Side-chain recognition between a minibinder and a Bacillaceae thioredoxin

A leucine, set between a proline and a cysteine in a surface loop, was the landmark of the site on the target, a thioredoxin from Bacillaceae. Its partner was a minibinder of 93 residues.

Target sequence: MQQVTKEQLQQSNYFLYIYTPLCGTCNLAKSMLLKMEQMQKQELFLEMNASLHPEFMQTYQIESVPCLLIKKDGELVEKMYAFRDVANIYQHLIMHRPELFSFQ

Starting binder sequence: GHHPRRVPKAIENDPELKEFFNVAWEFYGLLFNADVTIDIEPLDNGYLRVYVWEYDPRGNVPFYFSFEVPREEVRSKIREARRLIREIRRARQ

In silico complex, binder last:
Amino acid sequence: MQQVTKEQLQQSNYFLYIYTPLCGTCNLAKSMLLKMEQMQKQELFLEMNASLHPEFMQTYQIESVPCLLIKKDGELVEKMYAFRDVANIYQHLIMHRPELFSFQ
Amino acid sequence: GHHPRRVPKAIENDPELKEFFNVAWEFYGLLFNADVTIDIEPLDNGYLRVYVWEYDPRGNVPFYFSFEVPREEVRSKIREARRLIREIRRARQ
Repeated sequence: MQQVTKEQLQQSNYFLYIYTPLCGTCNLAKSMLLKMEQMQKQELFLEMNASLHPEFMQTYQIESVPCLLIKKDGELVEKMYAFRDVANIYQHLIMHRPELFSFQ
Repeated sequence: GHHPRRVPKAIENDPELKEFFNVAWEFYGLLFNADVTIDIEPLDNGYLRVYVWEYDPRGNVPFYFSFEVPREEVRSKIREARRLIREIRRARQ
């Protein structure tokens, strides 16, 4: 999973996984996202260490980590704090970005 | 800085949680390169909630987040924090 760049934050569409190193539930959350990338055979997620981006956290009012941000067409459409399981996360992604998941 | 560390009352009688509090304070203080405020709240489900924000002497909190740690993972988080602190300090040499 790639650390997000400033250029990538300017893009209109992304999935951003936000964490901090001492977070006890963040490793499980990340493993679910990585499992989804494996199942979909594509890279989907960028990651950000919350502690290195205080202005971003304040601007988007991100209250806790782990957090998955979904940006679509220039707008923040979801802040996900509950990482229930891979299938639930998938449902949230395909709801916002169905084009990524399957017209093969 | 002059900002004194106050051990949260909820953990004041737990030596391991006090160790975690002090290490987390040092880690996030280094990572933010600033004074921080740390609070640790034991939850009913066997987890801790850790609150981190940058200290502002004017009383404003420019940044705030929290995360959870299972109580049984605290020793491993102490070890991880100490490793990360050493890495940050080495990089500044």

In the starting design, the binder's first two helices and third strand met around this residue, target Leu22. The strand also made backbone hydrogen bonds, from Ser66 to target Glu63 and Val65 and from Glu68 to target Gly24. Each mutant was built on the best design so far, called the template, and compared with it. All structures and outcomes were computed predictions, untested by experiment.

1. The edit p.Ala81Phe, in the binder's second helix, made the modelled interaction far weaker. Ala81 had rested against target Leu22, and with phenylalanine the binder could no longer be placed reliably. A space that suited a methyl group probably had no room for a ring.

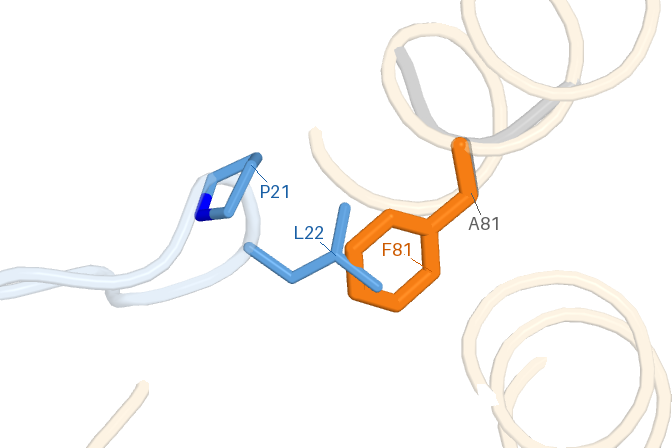
The p.Ala81Phe mutant laid onto the template's pose near target Pro21 and Leu22, with the old side chain gray, the new one orange and target residues blue. Throughout, dashed lines are the polar contacts of just the one model drawn; only those that persist from model to model count as bonds in the text.

2. With p.Phe67Lys, in the third strand, the modelled interaction weakened greatly. Phe67 had covered target Thr20, Leu22 and Cys23, whereas the mutant had no dependable binding position. A flexible, charged side chain was presumably a poor substitute for a ring on this largely nonpolar patch.

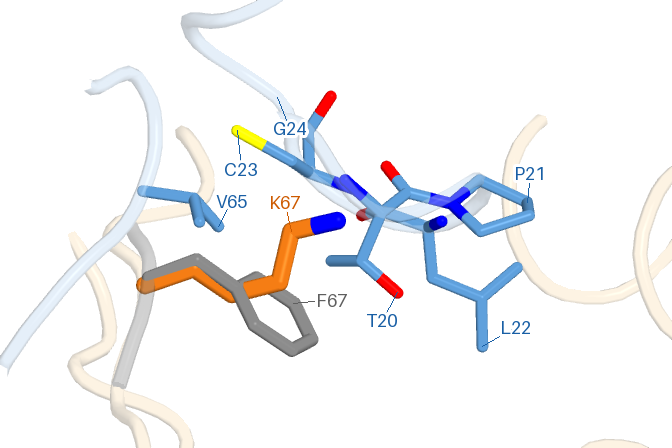
The p.Phe67Lys mutant laid onto the template's pose, with target Thr20 through Gly24 and Val65.

3. Shortening another third-strand residue, by p.Phe63Ala, left the modelled interaction about the same. The phenylalanine had lain against target Met57, and the alanine met target Pro54 instead. This ring appeared dispensable, but the starting design remained the template.

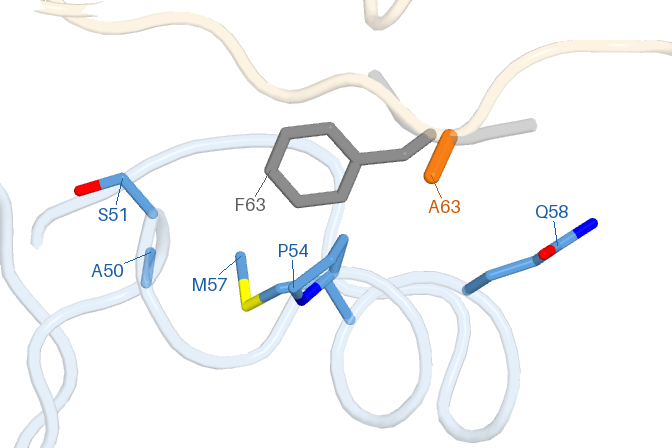
The edit p.Phe63Ala near target Pro54, Met57 and Gln58.

4. In the first helix, p.Phe27Leu strengthened the modelled interaction, and the mutant became the template. Phe27 had touched target Pro21 and Leu22, while Leu27 kept only Leu22. Binder Tyr28 left Leu22, settled against target Thr20 and gained a hydrogen bond to the Pro21 backbone, and binder Leu31 also reached Pro21. The smaller nonpolar side chain may have let its neighbours fit the loop more closely.

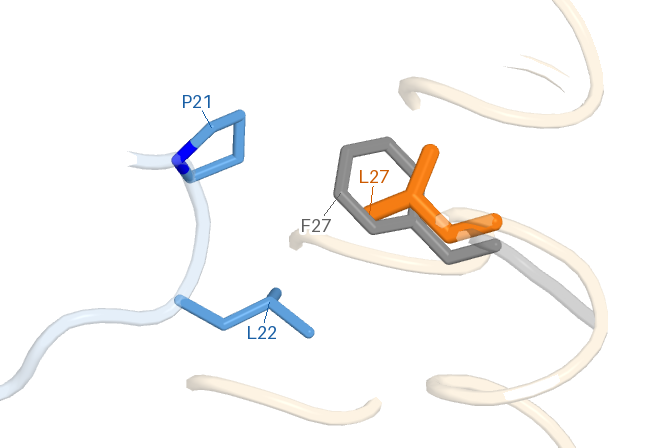
The edit p.Phe27Leu beside target Pro21 and Leu22.

5. The third-strand pair p.Tyr64Phe/p.Phe65His made little difference to the modelled interaction and was not kept. Binder residue 64 shifted from target Pro54 to Glu63. His65 retained the old ring's contacts with target Thr20, Ala50 and Met57, lost Ser51 and added a hydrogen bond to Thr20. Some packing elsewhere disappeared, including that of binder Tyr28 against Thr20, so gains and losses may have cancelled.

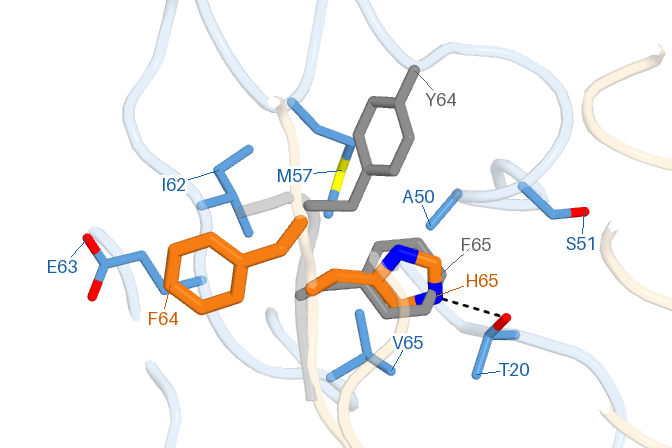
The edits p.Tyr64Phe/p.Phe65His, with target residues including Thr20, Ala50, Met57 and Glu63.

6. The modelled interaction grew stronger with p.Phe32Met/p.Phe63Ala, and both edits entered the template. In the first helix, Phe32 had touched target Ser51 and Pro54, while Met32 kept only Ser51. Binder residue 63 gave up the contact it then had with target Glu63, and binder Phe67 lost target Val65. These losses did not explain the gain. The earlier neutrality of p.Phe63Ala hinted at a role for methionine, but neither edit was tested alone on this template.

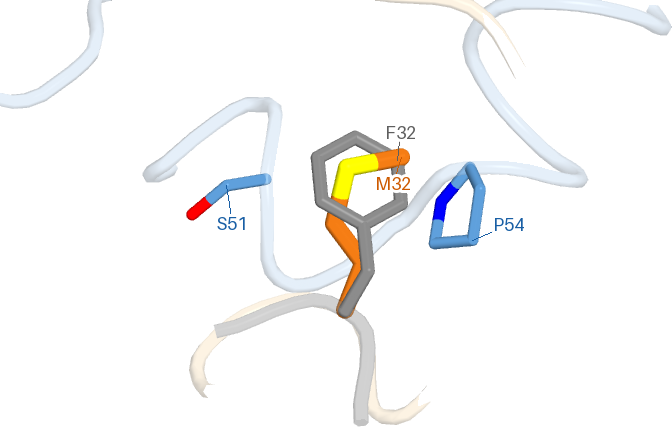
The edit p.Phe32Met beside target Ser51 and Pro54.

7. Combining p.Phe67Tyr/p.Ala81Leu gave a weaker modelled interaction. Both original residues had touched target Leu22, but the mutant sat in a different pose, with Tyr67 against target Asp85 and Ala87 and Leu81 lacking a steady partner. The added hydroxyl, the larger helix residue or both could have spoiled the fit around the loop.

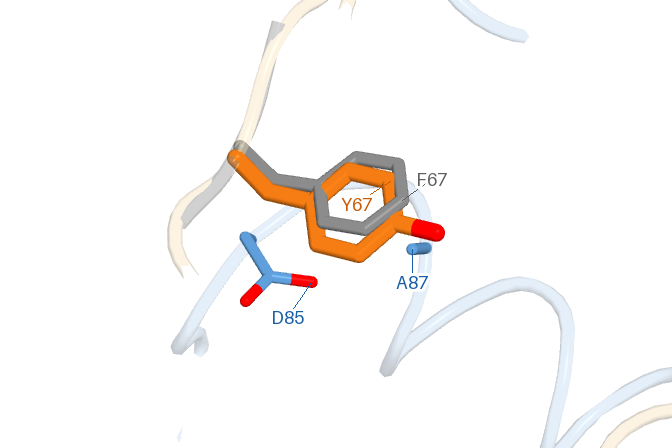
The edit p.Phe67Tyr near target Asp85 and Ala87, with the old binder laid onto the new pose.

8. A much weaker modelled interaction followed p.Glu80Val in the second helix. Glu80 had lain along target Leu22 and hydrogen-bonded to its backbone, whereas valine only grazed Pro21 and Leu22. Binder Tyr28 also lost its bond to the target Pro21 backbone. The short, branched side chain seemed to lack both the reach and the polar tip that served this position.

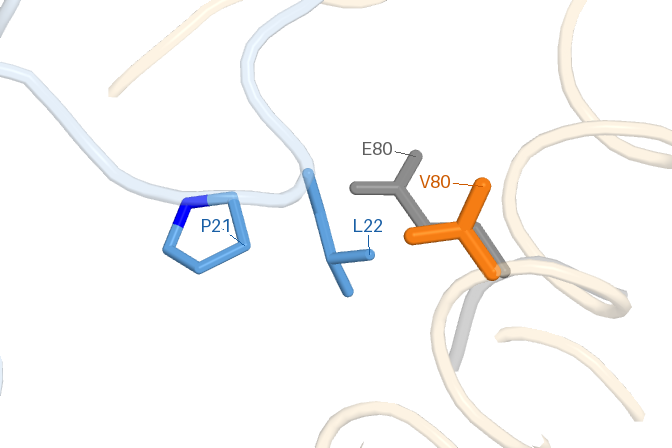
The edit p.Glu80Val beside target Pro21 and Leu22.

9. With p.Pro62Thr, in the third strand, the modelled interaction became stronger, and the edit joined the template. The proline had made no lasting target contact, and threonine merely brushed target Pro54 and Gln58. Binder Glu54 gained a contact with target Pro54, while binder Tyr28 lost its packing against target Thr20. Replacing proline restores a backbone NH and may have relaxed the strand, since direct contacts explained little.

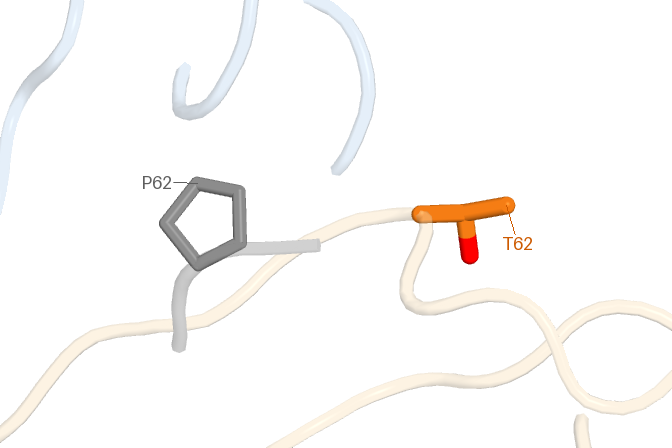
The edit p.Pro62Thr, with the old binder laid onto the new pose and no target residue close enough to be drawn.

10. The modelled interaction held level under p.Pro70Ser/p.Ala81Gly, and the template stayed as it was. In the third strand, Ser70 lost the proline's contact with target Gly24, which binder Glu73 picked up. Gly81 only skimmed target Leu22. In this pairing at least, removing bulk at binder position 81 was tolerated.

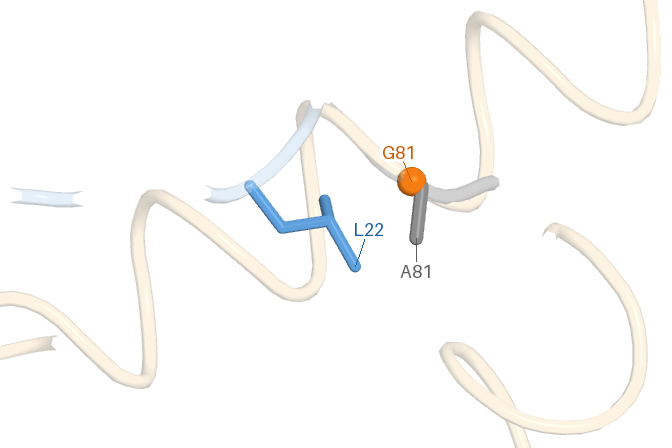
The edit p.Ala81Gly beside target Leu22.

11. The pair p.Tyr28Arg/p.Tyr64Gln sharply weakened the modelled interaction. Tyr28 had hydrogen-bonded to target Thr20 and the Pro21 backbone while leaning on Ser51, and arginine held none of these contacts. Binder residue 64 stayed at the fringe, near target Ile62 and Glu63. Among other shifts, binder Leu31 lost target Pro21 and binder Phe67 lost target Thr20. Removal of Tyr28 was the likelier cause, although the edits were not separated.

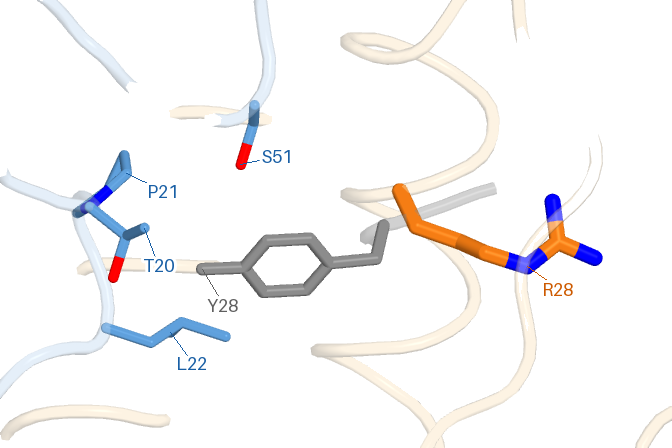
The edit p.Tyr28Arg with target Thr20, Pro21, Leu22 and Ser51.

12. Reversing a charge by p.Glu80Lys made the modelled interaction weaker. Lysine moved both the packing and the backbone hydrogen bond from target Leu22 to Pro21, and binder Tyr28 lost its own bond to Pro21. Glutamate can accept a hydrogen bond from a backbone NH, whereas lysine donates to a carbonyl, so the new bond was probably no equivalent of the old.

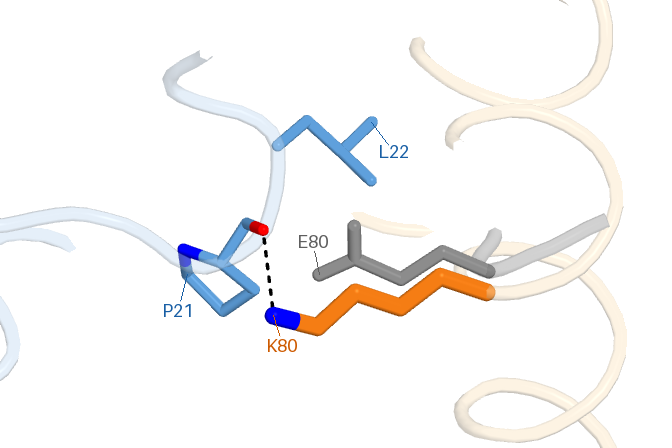
The edit p.Glu80Lys beside target Pro21 and Leu22.

13. The p.Ala81Gln mutant had a far weaker modelled interaction. The alanine's contact with target Leu22 gave way to a complex with no trustworthy arrangement. Glutamine is polar and flexible, yet it fared as phenylalanine had, suggesting size as their shared fault.

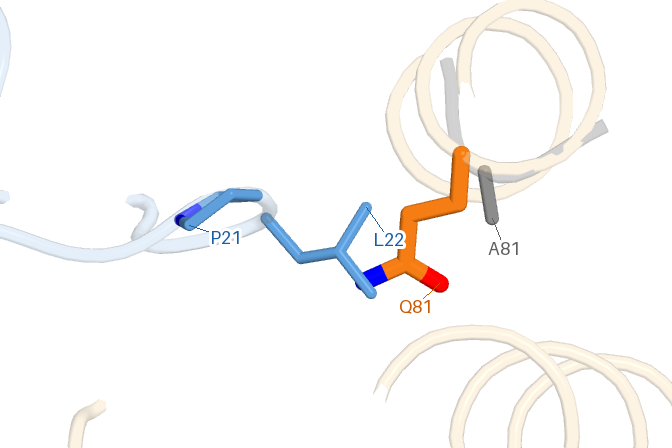
The p.Ala81Gln mutant laid onto the template's pose near target Pro21 and Leu22.

14. With p.Leu31Phe/p.Val69His, in the first helix and third strand, the modelled interaction became much weaker. Phe31 kept target Pro21 and Ser51 and added Leu52. His69 pressed against target Gly24 and bonded to its backbone, where valine had barely reached. However, binder Glu68 lost its backbone hydrogen bond to Gly24. That loss may have outweighed the added contacts, though neither edit could be blamed alone.

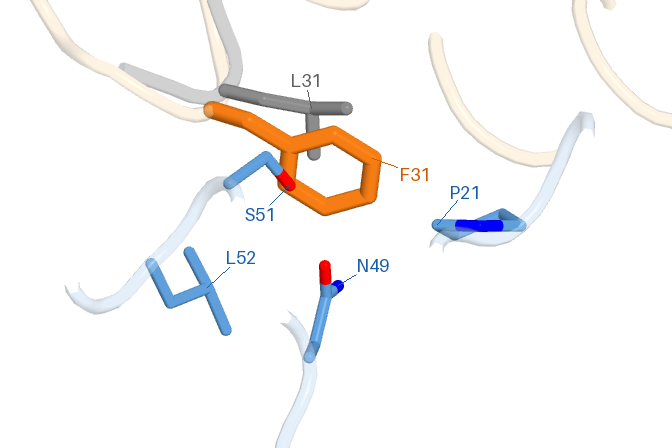
The edit p.Leu31Phe with target Pro21, Asn49, Ser51 and Leu52.

15. The first-helix edit p.Met32Asn greatly weakened the modelled interaction. Methionine's packing against target Ser51 was exchanged for a hydrogen bond to that residue's backbone. Since both phenylalanine and methionine had been accommodated, the position seemed to prefer nonpolar bulk, and the new bond may not have repaid the cost of stripping water from an amide.

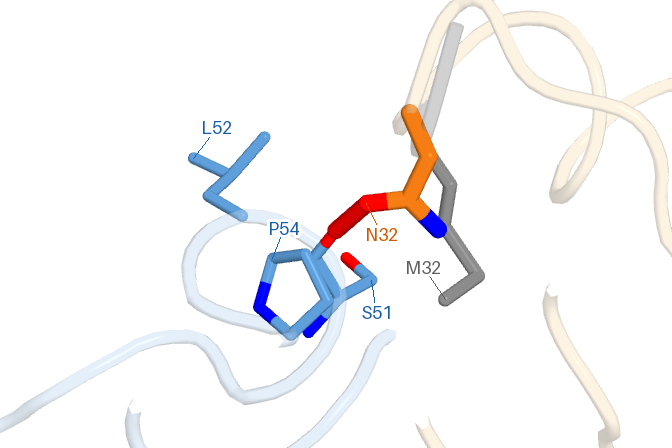
The edit p.Met32Asn with target Ser51, Leu52 and Pro54.

16. After p.Ala81Val, the modelled interaction was far weaker. Valine still touched target Leu22, but neighbouring binder Glu80 lost both its packing and its hydrogen bond there. New contacts elsewhere, including binder Phe20 against Leu22, did not compensate. Even this modest enlargement apparently crowded the fit.

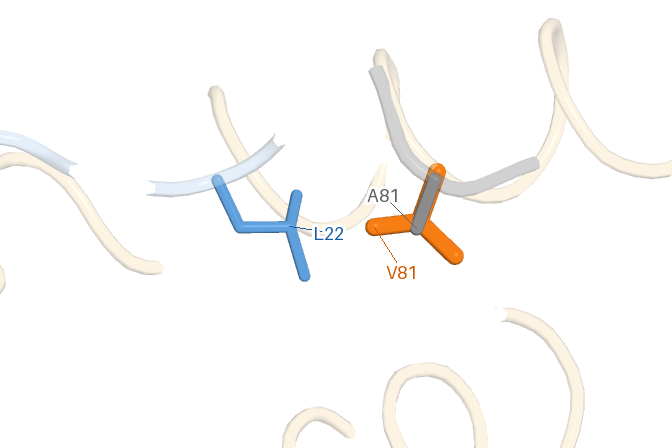
The edit p.Ala81Val beside target Leu22.

17. The pair p.Ala63Gln/p.Glu80Gln weakened the modelled interaction. Ala63 had rested on target Pro54 in this template, while Gln63 only grazed target Gln58, and binder Glu54 also lost Pro54. Gln80 stayed against target Leu22 but without the backbone hydrogen bond. Either edit could have been responsible, although the missing bond echoed the other mutants at binder position 80.

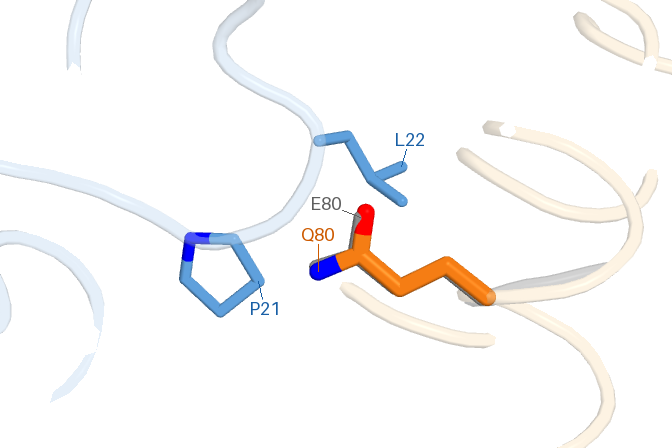
The edit p.Glu80Gln beside target Pro21 and Leu22.

The best design was mutant 9, which carried p.Phe27Leu/p.Phe32Met/p.Pro62Thr/p.Phe63Ala. Its modelled interaction was far stronger than that of the starting design, and its interface was predicted with confidence.

Final binder sequence: GHHPRRVPKAIENDPELKEFFNVAWELYGLLMNADVTIDIEPLDNGYLRVYVWEYDPRGNVTAYFSFEVPREEVRSKIREARRLIREIRRARQ

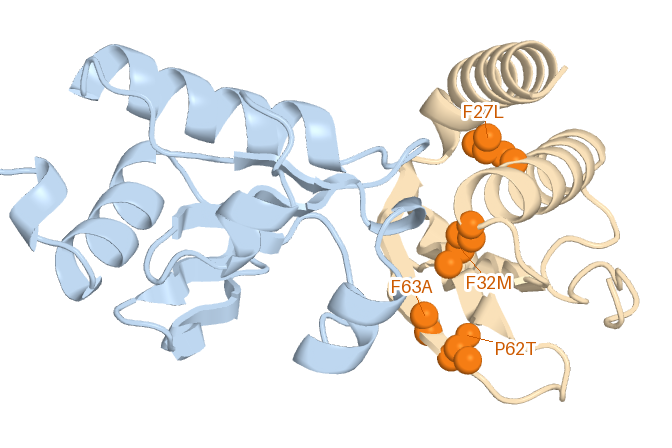
The whole final complex, with the target pale blue, the binder pale orange and the side chains that differ from the start as orange spheres.

The predictions favored a binder that enclosed target Leu22 without crowding it. On the binder, that meant leucine over phenylalanine at 27, phenylalanine at 67 and a very small residue at 81, where alanine served and glycine was tolerated in a paired edit. Polar groups were favored where they met the loop precisely: binder Tyr28 bonded to target Thr20 and the Pro21 backbone, and binder Glu80 to the Leu22 backbone. The best design also kept the backbone bonds from binder Ser66 and Glu68 to target Glu63, Val65 and Gly24.

Toward the target's helical patch, from Ala50 to Gln58, the favored binder had nonpolar Leu31 and Met32, a ring at 65, alanine sufficing at 63, and threonine in place of proline at 62. The predictions argued against anything larger than alanine at 81, lysine at 67, a short polar residue at 32, or replacing Glu80 and probably Tyr28. Added contacts and hydrogen bonds brought no predicted benefit when they displaced these core interactions.